Fitting a nanobody to a helix-and-loop site on a PadR family regulator

A surface that mixes hydrophobic side chains, charges and exposed backbone poses a chemical problem. A binder must cover the greasy parts while supplying partners for the polar groups from which it strips water. The site on this target, a bacterial PadR family transcriptional regulator, presented such a mixture across helices and loops.

Target sequence: MSIPNCLLAILAERPTHGYGLKSAFEQSTANTWPLNVGQVYTTLARLRRDGLVTDAPGADAGPDDPSTGDPRQVWSITERGRDALEHWFADPVAEEPPSRDELTLKVLLAVAGRSMDVTPILQTQRLATVRRLQDYTRHKQAADPARDLAWLLLLDSLILKAEAELKWIDLCDARLREHEGRSD

Starting nanobody sequence: QVQLQESGGGLVQAGGSLRLSCAASGRTSSINAMGWFRQAPGTEREFVAAIAWILENTYYADSVKGRFTISIDKAKNTVYLQMNSLKPEDTAVYYCAAARPYSPGGNYDYWGQGTQVTVSS

Here is the predicted structure of the unmutated complex.
């Protein structure tokens, strides 16, 4: 999850203090990623070091020196920050290893090494994935399409990923049955 | 409406352990975050730990990280706070809280009545 780019996006709308950034981040992500204030300030310190944000006053300098930990310190995005944010939005997401690398590894090792029976591995995962799919579906049905666009987009993504995993598990079962029938 | 009921508070010696439970009922599919807050007399309520319902990501205050573990049992609509290595500073009323995906001002929408945790020396 790219917390730095999320904070840049919020600051691109307006200069904001750390408490406001926490609130805006949580609202933008439908409370899916609760965030403590320490994570906000740690991230802001990194962004400032990289020249992407500044804590300099937007008006005349006052007698008080701002500090990274001051909850009232206002932060602003820099021109380099806007450039970084623009590139981040424009670039496609790099291909990641499959989200089920652990499951794939379990199945491959069980088949290759014969150290574990693969069938119980697949059944355990199927039950867990069906329960997640049911949970996502219930939350989708409870959502308000007029107000909950980002939440619904997240749930749709999770539902599709769960369905794809179930299809892969079914394909694994089919290949295992076919292989067993040939070995006879 | 969501109703939250805490249990598991009590008196424990320093270094001991306690597990709090928070059972959610009502329209629980309308929430996506659950957490624990605490308040000692004369202090402001402070964040302790939270878990996102859908992704089950967990978050902790620095003061409890490594000692407390939040978890969820979705079949029972219940969130747990396992508190280990308890210190007298952990003495407080512990509140369970829950938030919708879009809560006004980023605040938690639903709160339990609280359960007292007292850690003696």
């Amino acid at each position: 999850m790219s917390i730095p780019n999320c904070l840049l996006a919020i600051l691109a709308e307006r200069p904001t203090h750390g408490y406001g950034l926490k609130s805006a981040f949580e609202q933008s992500t439908a409370n899916t990623w609760p965030l403590n204030v320490g994570q906000v300030y740690t991230t802001l310190a990194r962004l400032r070091r990289d020249g992407l944000v500044t804590d300099a006053p937007g008006a005349d300098a006052g007698p008080d020196d701002p500090s990274t930990g001051d909850p009232r310190q206002v932060w602003s995005i820099t021109e380099r920050g806007r450039d970084a944010l623009e590139h981040w939005f424009a670039d496609p997401v790099a291909e990641e290893p499959p989200s089920r690398d652990e499951l794939t590894l379990k199945v491959l090792l069980a088949v290759a090494g014969r150290s574990m029976d693969v069938t119980p591995i697949l059944q355990t995962q199927r039950l867990a994935t069906v329960r997640r799919l049911q949970d996502y579906t219930r939350h989708k049905q409870a959502a308000d399409p007029a107000r909950d666009l980002a939440w619904l987009l997240l749930l749709d993504s999770l539902i599709l990923k769960a369905e794809a995993e179930l299809k892969w598990i079914d394909l694994c079962d089919a290949r295992l049955r076919e292989h067993e029938g040939r070995s006879d | 409406q969501v109703q939250l009921q805490e249990s598991g508070g009590g008196l424990v010696q320093a270094g001991g352990s306690l597990r709090l439970s928070c059972a959610a009922s009502g329209r629980t599919s309308s929430i996506n975050a659950m957490g624990w807050f605490r308040q000692a007399p004369g202090t402001e309520r402070e964040f302790v730990a939270a878990i996102a319902w859908i992704l089950e990501n967990t978050y902790y205050a620095d003061s409890v990280k490594g000692r407390f573990t939040i978890s969820i049992d979705k079949a029972k609509n219940t969130v747990y706070l396992q508190m280990n290595s308890l210190k007298p500073e952990d003495t407080a009323v512990y509140y369970c809280a829950a938030a919708r995906p879009y809560s006004p001002g980023g605040n938690y929408d639903y709160w339990g009545q609280g359960t007292q945790v007292t850690v003696s020396s």

All structures and binding outcomes here were computed, and none was measured. Residues are numbered sequentially along each chain, without an antibody numbering scheme. Each candidate introduced substitutions into the working design, the best nanobody so far, and was compared with it.

At the start, the binder's CDR2 loop lay against the target's Thr32, Trp33 and Pro34 and reached a helical patch including Tyr136, His139, Trp151, Leu155 and Leu158. CDR1 met the target's Ala30, Thr32, His139 and Trp151, while CDR3 ran past its Ser23, Gln27, Asn31 and Trp151.

The first candidate carried Arg100→Leu in CDR3, and predicted binding deteriorated sharply. The arginine had made a backbone hydrogen bond with the target's Asn31, while lying near the like charge of the target's Arg147. Leucine removed that charge, yet no reliable complex could be modelled. The contacts did not explain the loss, though arginine may have helped shape the loop.

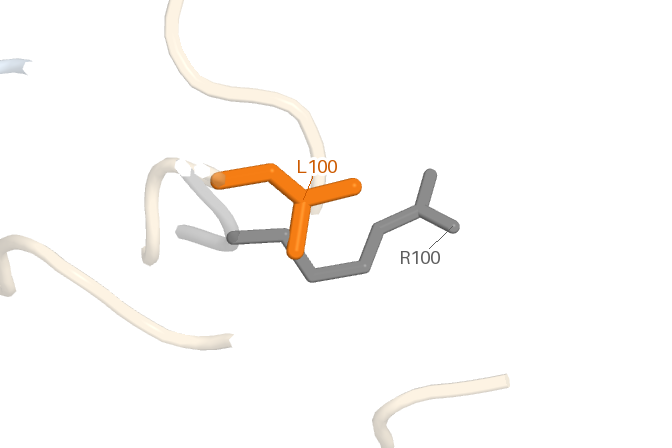
Arg100→Leu, with the old side chain gray and the new one orange; target residues, blue in these close-ups, are too distant to appear here. Each close-up shows one of several predicted models, with close polar atoms joined by dashes; only those that persist from model to model count as bonds in the text.

Following Gly105→Asn in CDR3, the target was predicted to be bound about as well as before. Both residues made a backbone hydrogen bond with the target's Ser23. Such a bond need not depend on the side chain, and the added amide found no new partner. Gly105 stayed.

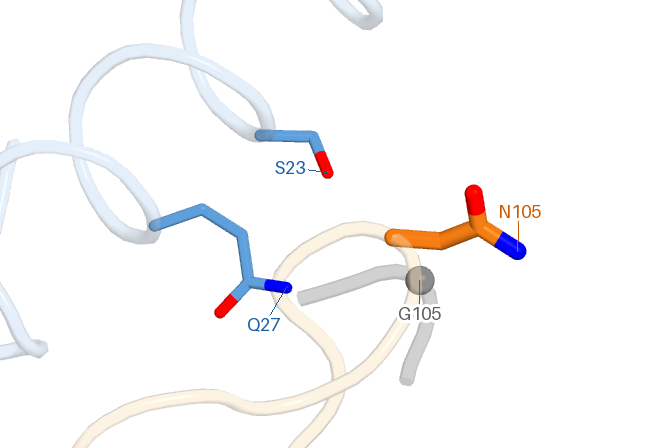
Gly105→Asn beside the target's Ser23 and Gln27.

For Leu55→Lys in CDR2, the computed outcome was strongly negative. Leucine had nestled against the target's Thr32, Trp33 and Leu158, whereas the lysine variant had no dependable placement. Burying a charge among largely nonpolar groups costs hydration with little in return, which probably accounted for the result.

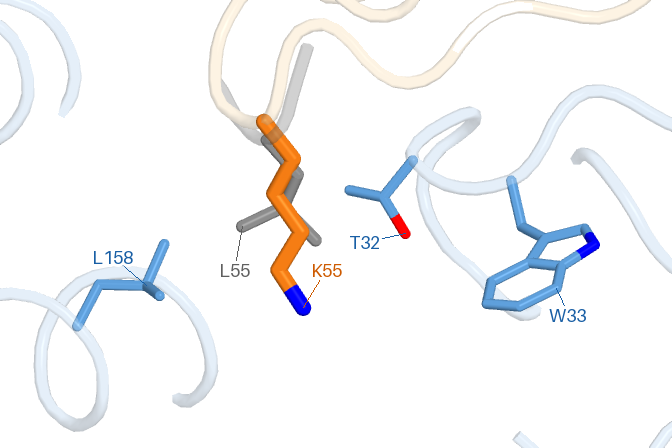
Leu55→Lys with the target's Thr32, Trp33 and Leu158.

It seemed that Ser103→Ile in CDR3 left predicted affinity lower. The backbone hydrogen bond with the target's Gln27 survived, but three other contacts disappeared: binder Tyr59 with target Trp33, binder Lys74 with target Asp135 (their packing), and binder Pro101 with target Ala30. Such scattered losses suggested that the larger side chain had shifted the whole nanobody.

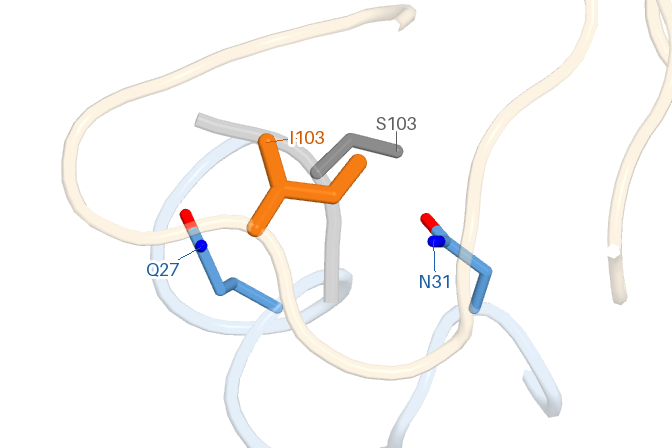
Ser103→Ile near the target's Gln27 and Asn31.

Ala52→Gly in CDR2, together with Pro101→Asp in CDR3, greatly weakened predicted binding, and the model gave no trustworthy pose. Ala52 had touched the target's Thr32. Pro101 had rested on the target's Ala30 and Trp151 and hydrogen-bonded to its Asn31 through the backbone. Glycine removed a methyl group and aspartate replaced a nonpolar ring with a charge, so either could have been responsible.

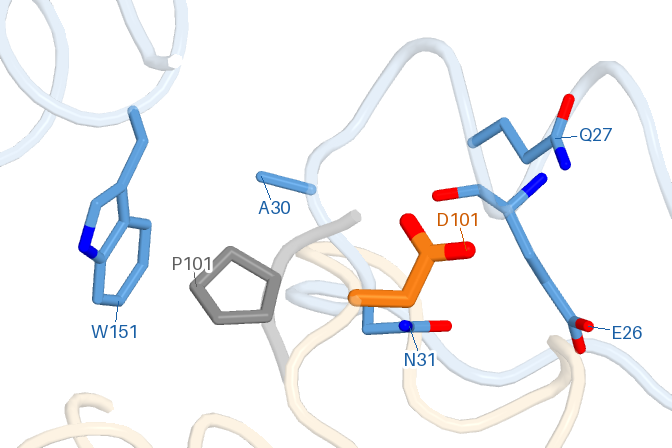
Pro101→Asp, laid onto the earlier design's pose, with the target's Ala30, Asn31 and Trp151.

Taken alone, Pro101→Leu gave a variant expected to bind far less tightly than the working design. No convincing complex emerged, although leucine is also nonpolar. Hydrophobicity therefore appeared insufficient beside the target's Ala30 and Trp151. Proline's compact ring restricts the backbone, and may have held CDR3 in position to bond with the target's Asn31.

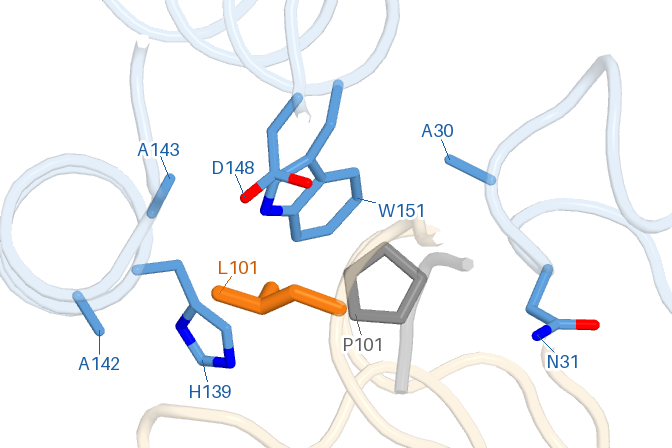
Pro101→Leu, laid onto the earlier design's pose, near the target's Ala30, Asn31 and Trp151.

With Ser29→Gln and Ala33→Ser, both in CDR1, predicted binding improved. Ser29 had only grazed the target's Arg138, His139 and Ala142, while the longer glutamine leaned on Arg138. Ser33 settled against the target's Asn31, which alanine had scarcely reached. The binder's Tyr59 lost contact with the target's Trp33. The pair entered the working design, though this comparison could not divide the credit.

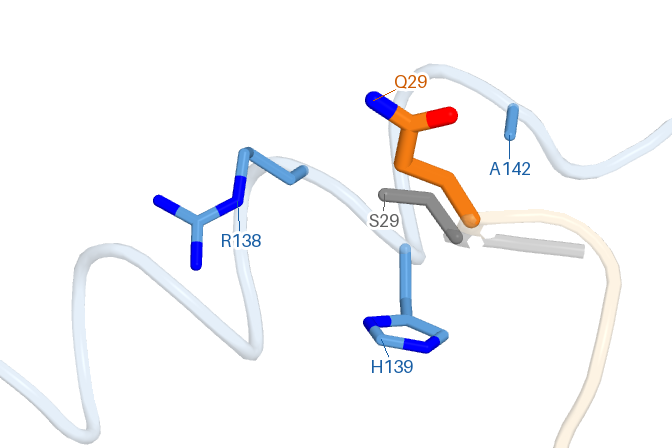
Ser29→Gln with the target's Arg138, His139 and Ala142.

After the reversal Gln29→Ser, the target was expected to be bound about equally well, even though the packing against its Arg138 faded to a glancing touch. Because this candidate retained Ser33, it pointed to Ala33→Ser as the likelier source of the earlier gain. A small hydroxyl group may have suited the target's polar Asn31. The working design kept Gln29.

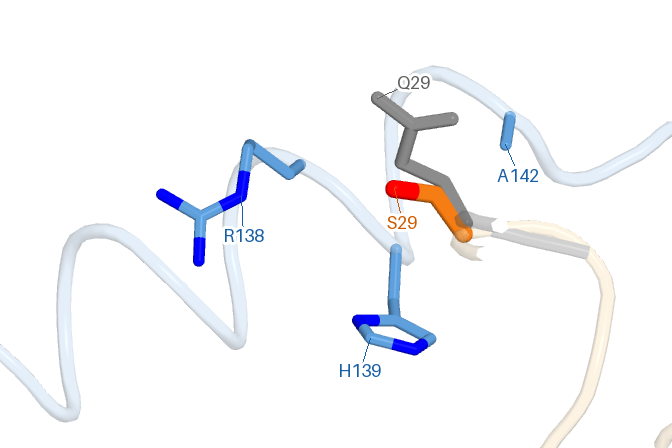
Gln29→Ser with the target's Arg138, His139 and Ala142.

Ser103→Asp was computed to be negative for binding. Serine's backbone hydrogen bond with the target's Gln27 was lost, and aspartate merely brushed the target's Gln27 and Asn31. Since both a hydrophobic and an acidic replacement had fared worse, this part of CDR3 seemed to prefer a small, neutral residue.

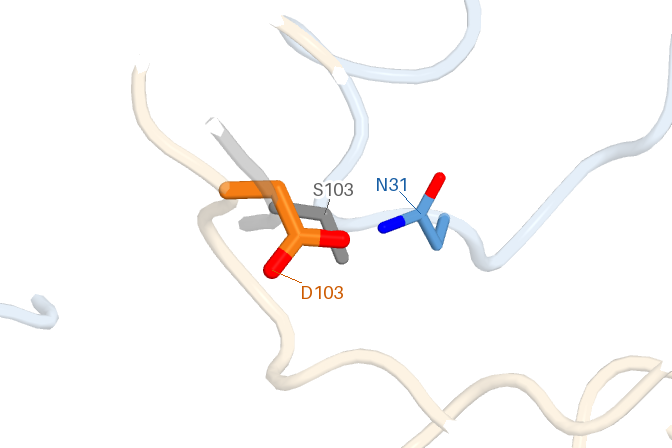
Ser103→Asp beside the target's Asn31.

Tyr59→Ile in CDR2 appeared to leave predicted affinity higher. In the working design, tyrosine had made only marginal contact with the target's Pro34 and Asn36. Isoleucine packed against both and against Leu35 between them, while the binder's Gln29 gained contact with the target's Ala142. A compact, branched side chain probably fitted this loop better than a long, flat ring. Ile59 was carried forward.

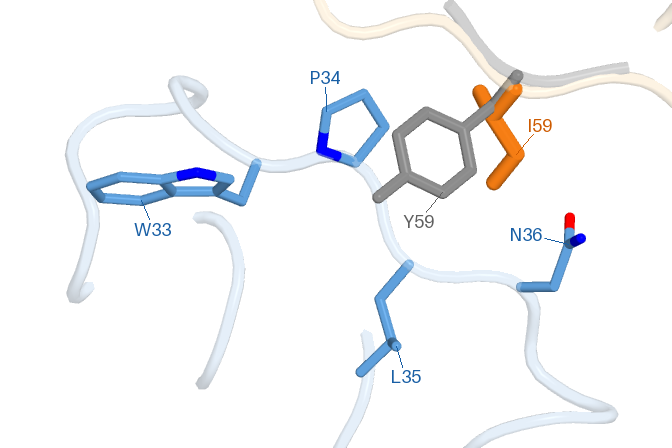
Tyr59→Ile along the target's Trp33, Pro34, Leu35 and Asn36.

Gln29→Glu had essentially no effect on predicted binding. Glutamine had been resting on the target's Ala142, and glutamate touched both that residue and the target's Arg138. An acid beside an arginine might look attractive, but no salt bridge appeared, and water may have screened the charges. With serine, glutamine and glutamate performing similarly, position 29 looked tolerant. Gln29 remained.

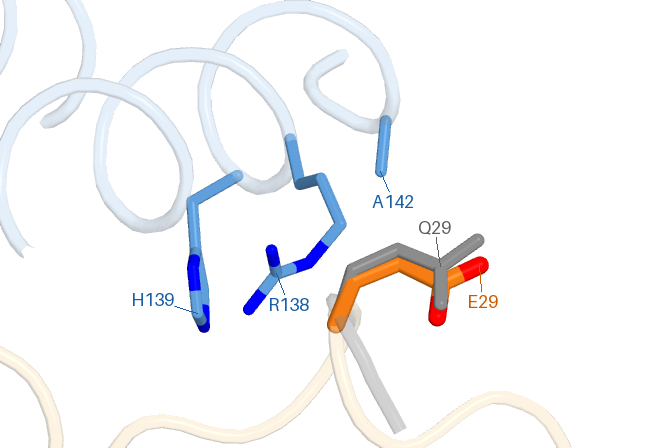
Gln29→Glu near the target's Arg138, His139 and Ala142.

Taken together, Pro101→Val and Tyr102→Pro in CDR3 gave a variant predicted to bind far less tightly, with no credible docked position. Pro101 had packed against the target's Ala30 and Trp151. Tyr102 had contacted those residues plus the target's Gln27 and Asp148, and hydrogen-bonded to the backbone of its Trp151. Moving the proline along by one residue probably reshaped the loop, but the two effects could not be separated.

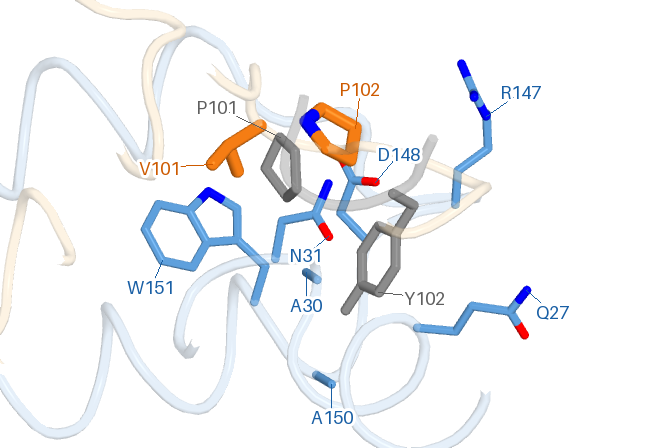
Pro101→Val and Tyr102→Pro with the target's Gln27, Ala30, Asp148 and Trp151.

With Ile54→Phe in CDR2, predicted binding fell steeply. Isoleucine had sat among the target's Tyr136, His139, Trp151, Leu155 and Leu158, and the phenylalanine variant could not be placed reliably. Although aromatic neighbours can welcome another ring, this pocket probably lacked room for so broad and rigid a side chain.

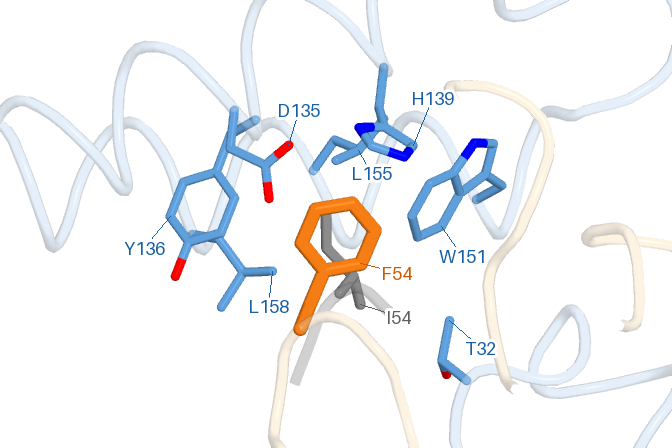
Ile54→Phe among the target's Tyr136, His139, Trp151, Leu155 and Leu158.

Following Tyr102→Asn, the target was predicted to be bound better than by the working design. Tyrosine's extensive packing and its hydrogen bond to the target's Trp151 gave way to a backbone hydrogen bond with the target's Gln27. The binder's Ser103 switched its backbone bond from target Gln27 to Asn31, and the binder's Pro104 came to rest on Gln27. In CDR1, Gln29 gained the target's His139, while Ser33 lost its packing on the target's Asn31. The smaller residue may have let CDR3 settle more comfortably, despite the contacts surrendered. Asn102 joined the working design.

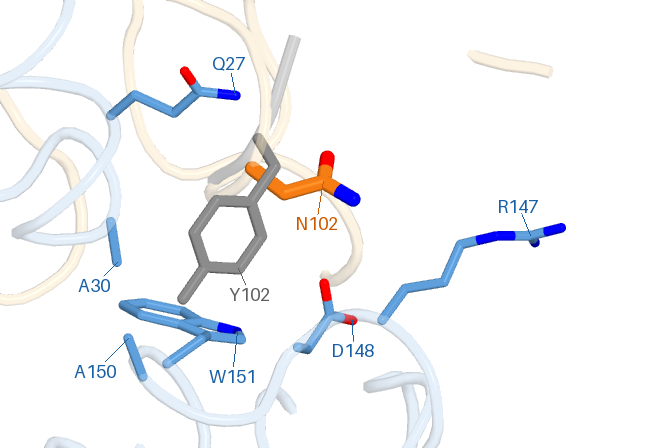
Tyr102→Asn near the target's Gln27, Ala30, Asp148 and Trp151.

For Asn32→Met in CDR1 with Asn57→Leu in CDR2, the computed outcome was strongly negative, and no secure pose was found. The binder's Asn32 had hydrogen-bonded to the target's Thr32 and the backbone of its Ala30 and Asn31, while touching its Trp151. The binder's Asn57 had bonded to the backbone of the target's Thr32. Neither replacement could reproduce an amide's hydrogen bonds, a plausible cause, although neither was tested separately.

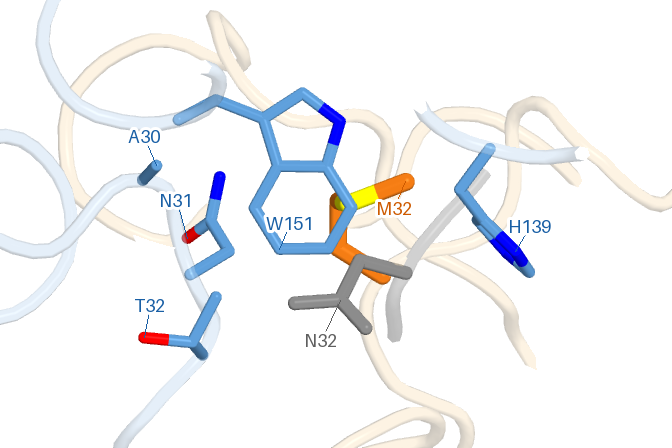
Asn32→Met with the target's Ala30, Asn31, Thr32 and Trp151.

Thr28→Gln in CDR1, combined with Pro101→Leu, seemed to leave predicted affinity much lower, without a reliable complex. Thr28 had hardly reached the target's His139, whereas Pro101 had kept its packing on the target's Ala30 and Trp151 and its backbone bond with Asn31. Pro101→Leu alone had already caused a large drop in the starting design, making it the likelier cause and leaving the glutamine's effect unknown.

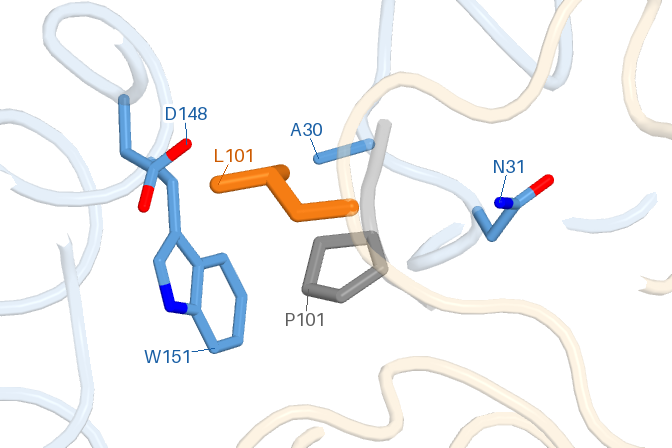
Pro101→Leu with the target's Ala30, Asn31, Asp148 and Trp151.

Ile54→Val together with Ser103→Lys weakened predicted binding. Valine kept contact with the target's Tyr136, His139 and Trp151, but lost its Thr32 and Leu155. Lysine preserved the backbone bond with the target's Asn31, while the binder's Pro101 lost its own. The binder's Ser33 regained contact with that asparagine, and its Arg100 lay near the target's like-charged Arg147 again. An underfilled pocket, a disturbed CDR3 or both could have explained the decline.

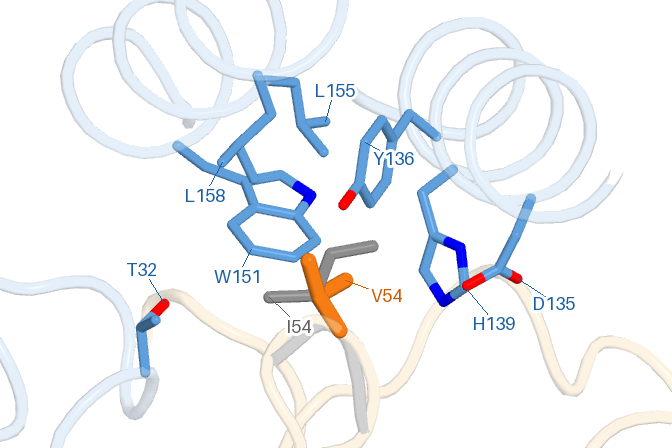
Ile54→Val among the target's Thr32, Tyr136, His139, Trp151 and Leu155.

The best design overall therefore carried Ser29→Gln, Ala33→Ser, Tyr59→Ile and Tyr102→Asn. Its interface was modelled with confidence, and it was predicted to bind far better than the starting nanobody.

Final nanobody sequence: QVQLQESGGGLVQAGGSLRLSCAASGRTQSINSMGWFRQAPGTEREFVAAIAWILENTIYADSVKGRFTISIDKAKNTVYLQMNSLKPEDTAVYYCAAARPNSPGGNYDYWGQGTQVTVSS

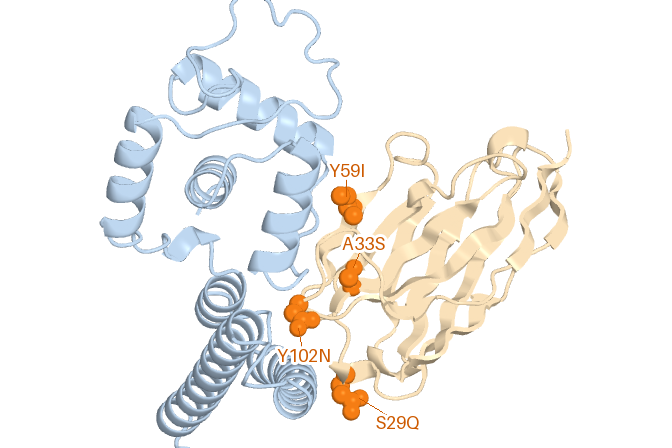
The final complex, with the target pale blue, the binder pale orange and side chains that differ from the start as orange spheres.

The predictions favored a closely fitted, aliphatic CDR2: Ile54 in the target's pocket around Tyr136, Trp151 and Leu155, Leu55 against its Trp33 and Leu158, and Ile59 along its Pro34 to Asn36. Around these, the binder's Asn32 and Asn57 supplied amides to the target's Ala30 to Thr32 stretch. The binder's Trp53 and Lys74 met the target's Asp135 with a hydrogen bond and a salt bridge, although neither was varied. In CDR1, serine was apparently preferred at position 33, while position 29 accepted each polar residue tried.

In CDR3, the predictions favored keeping Arg100 and Pro101, the latter against the target's Ala30 and Trp151, followed by the small, neutral Asn102 and Ser103 making backbone bonds with the target's Gln27 and Asn31. They argued against a bulky ring at binder position 54, a positive charge at 55, replacing Pro101 or enlarging Ser103, and against exchanging both asparagines at 32 and 57 for hydrophobic residues.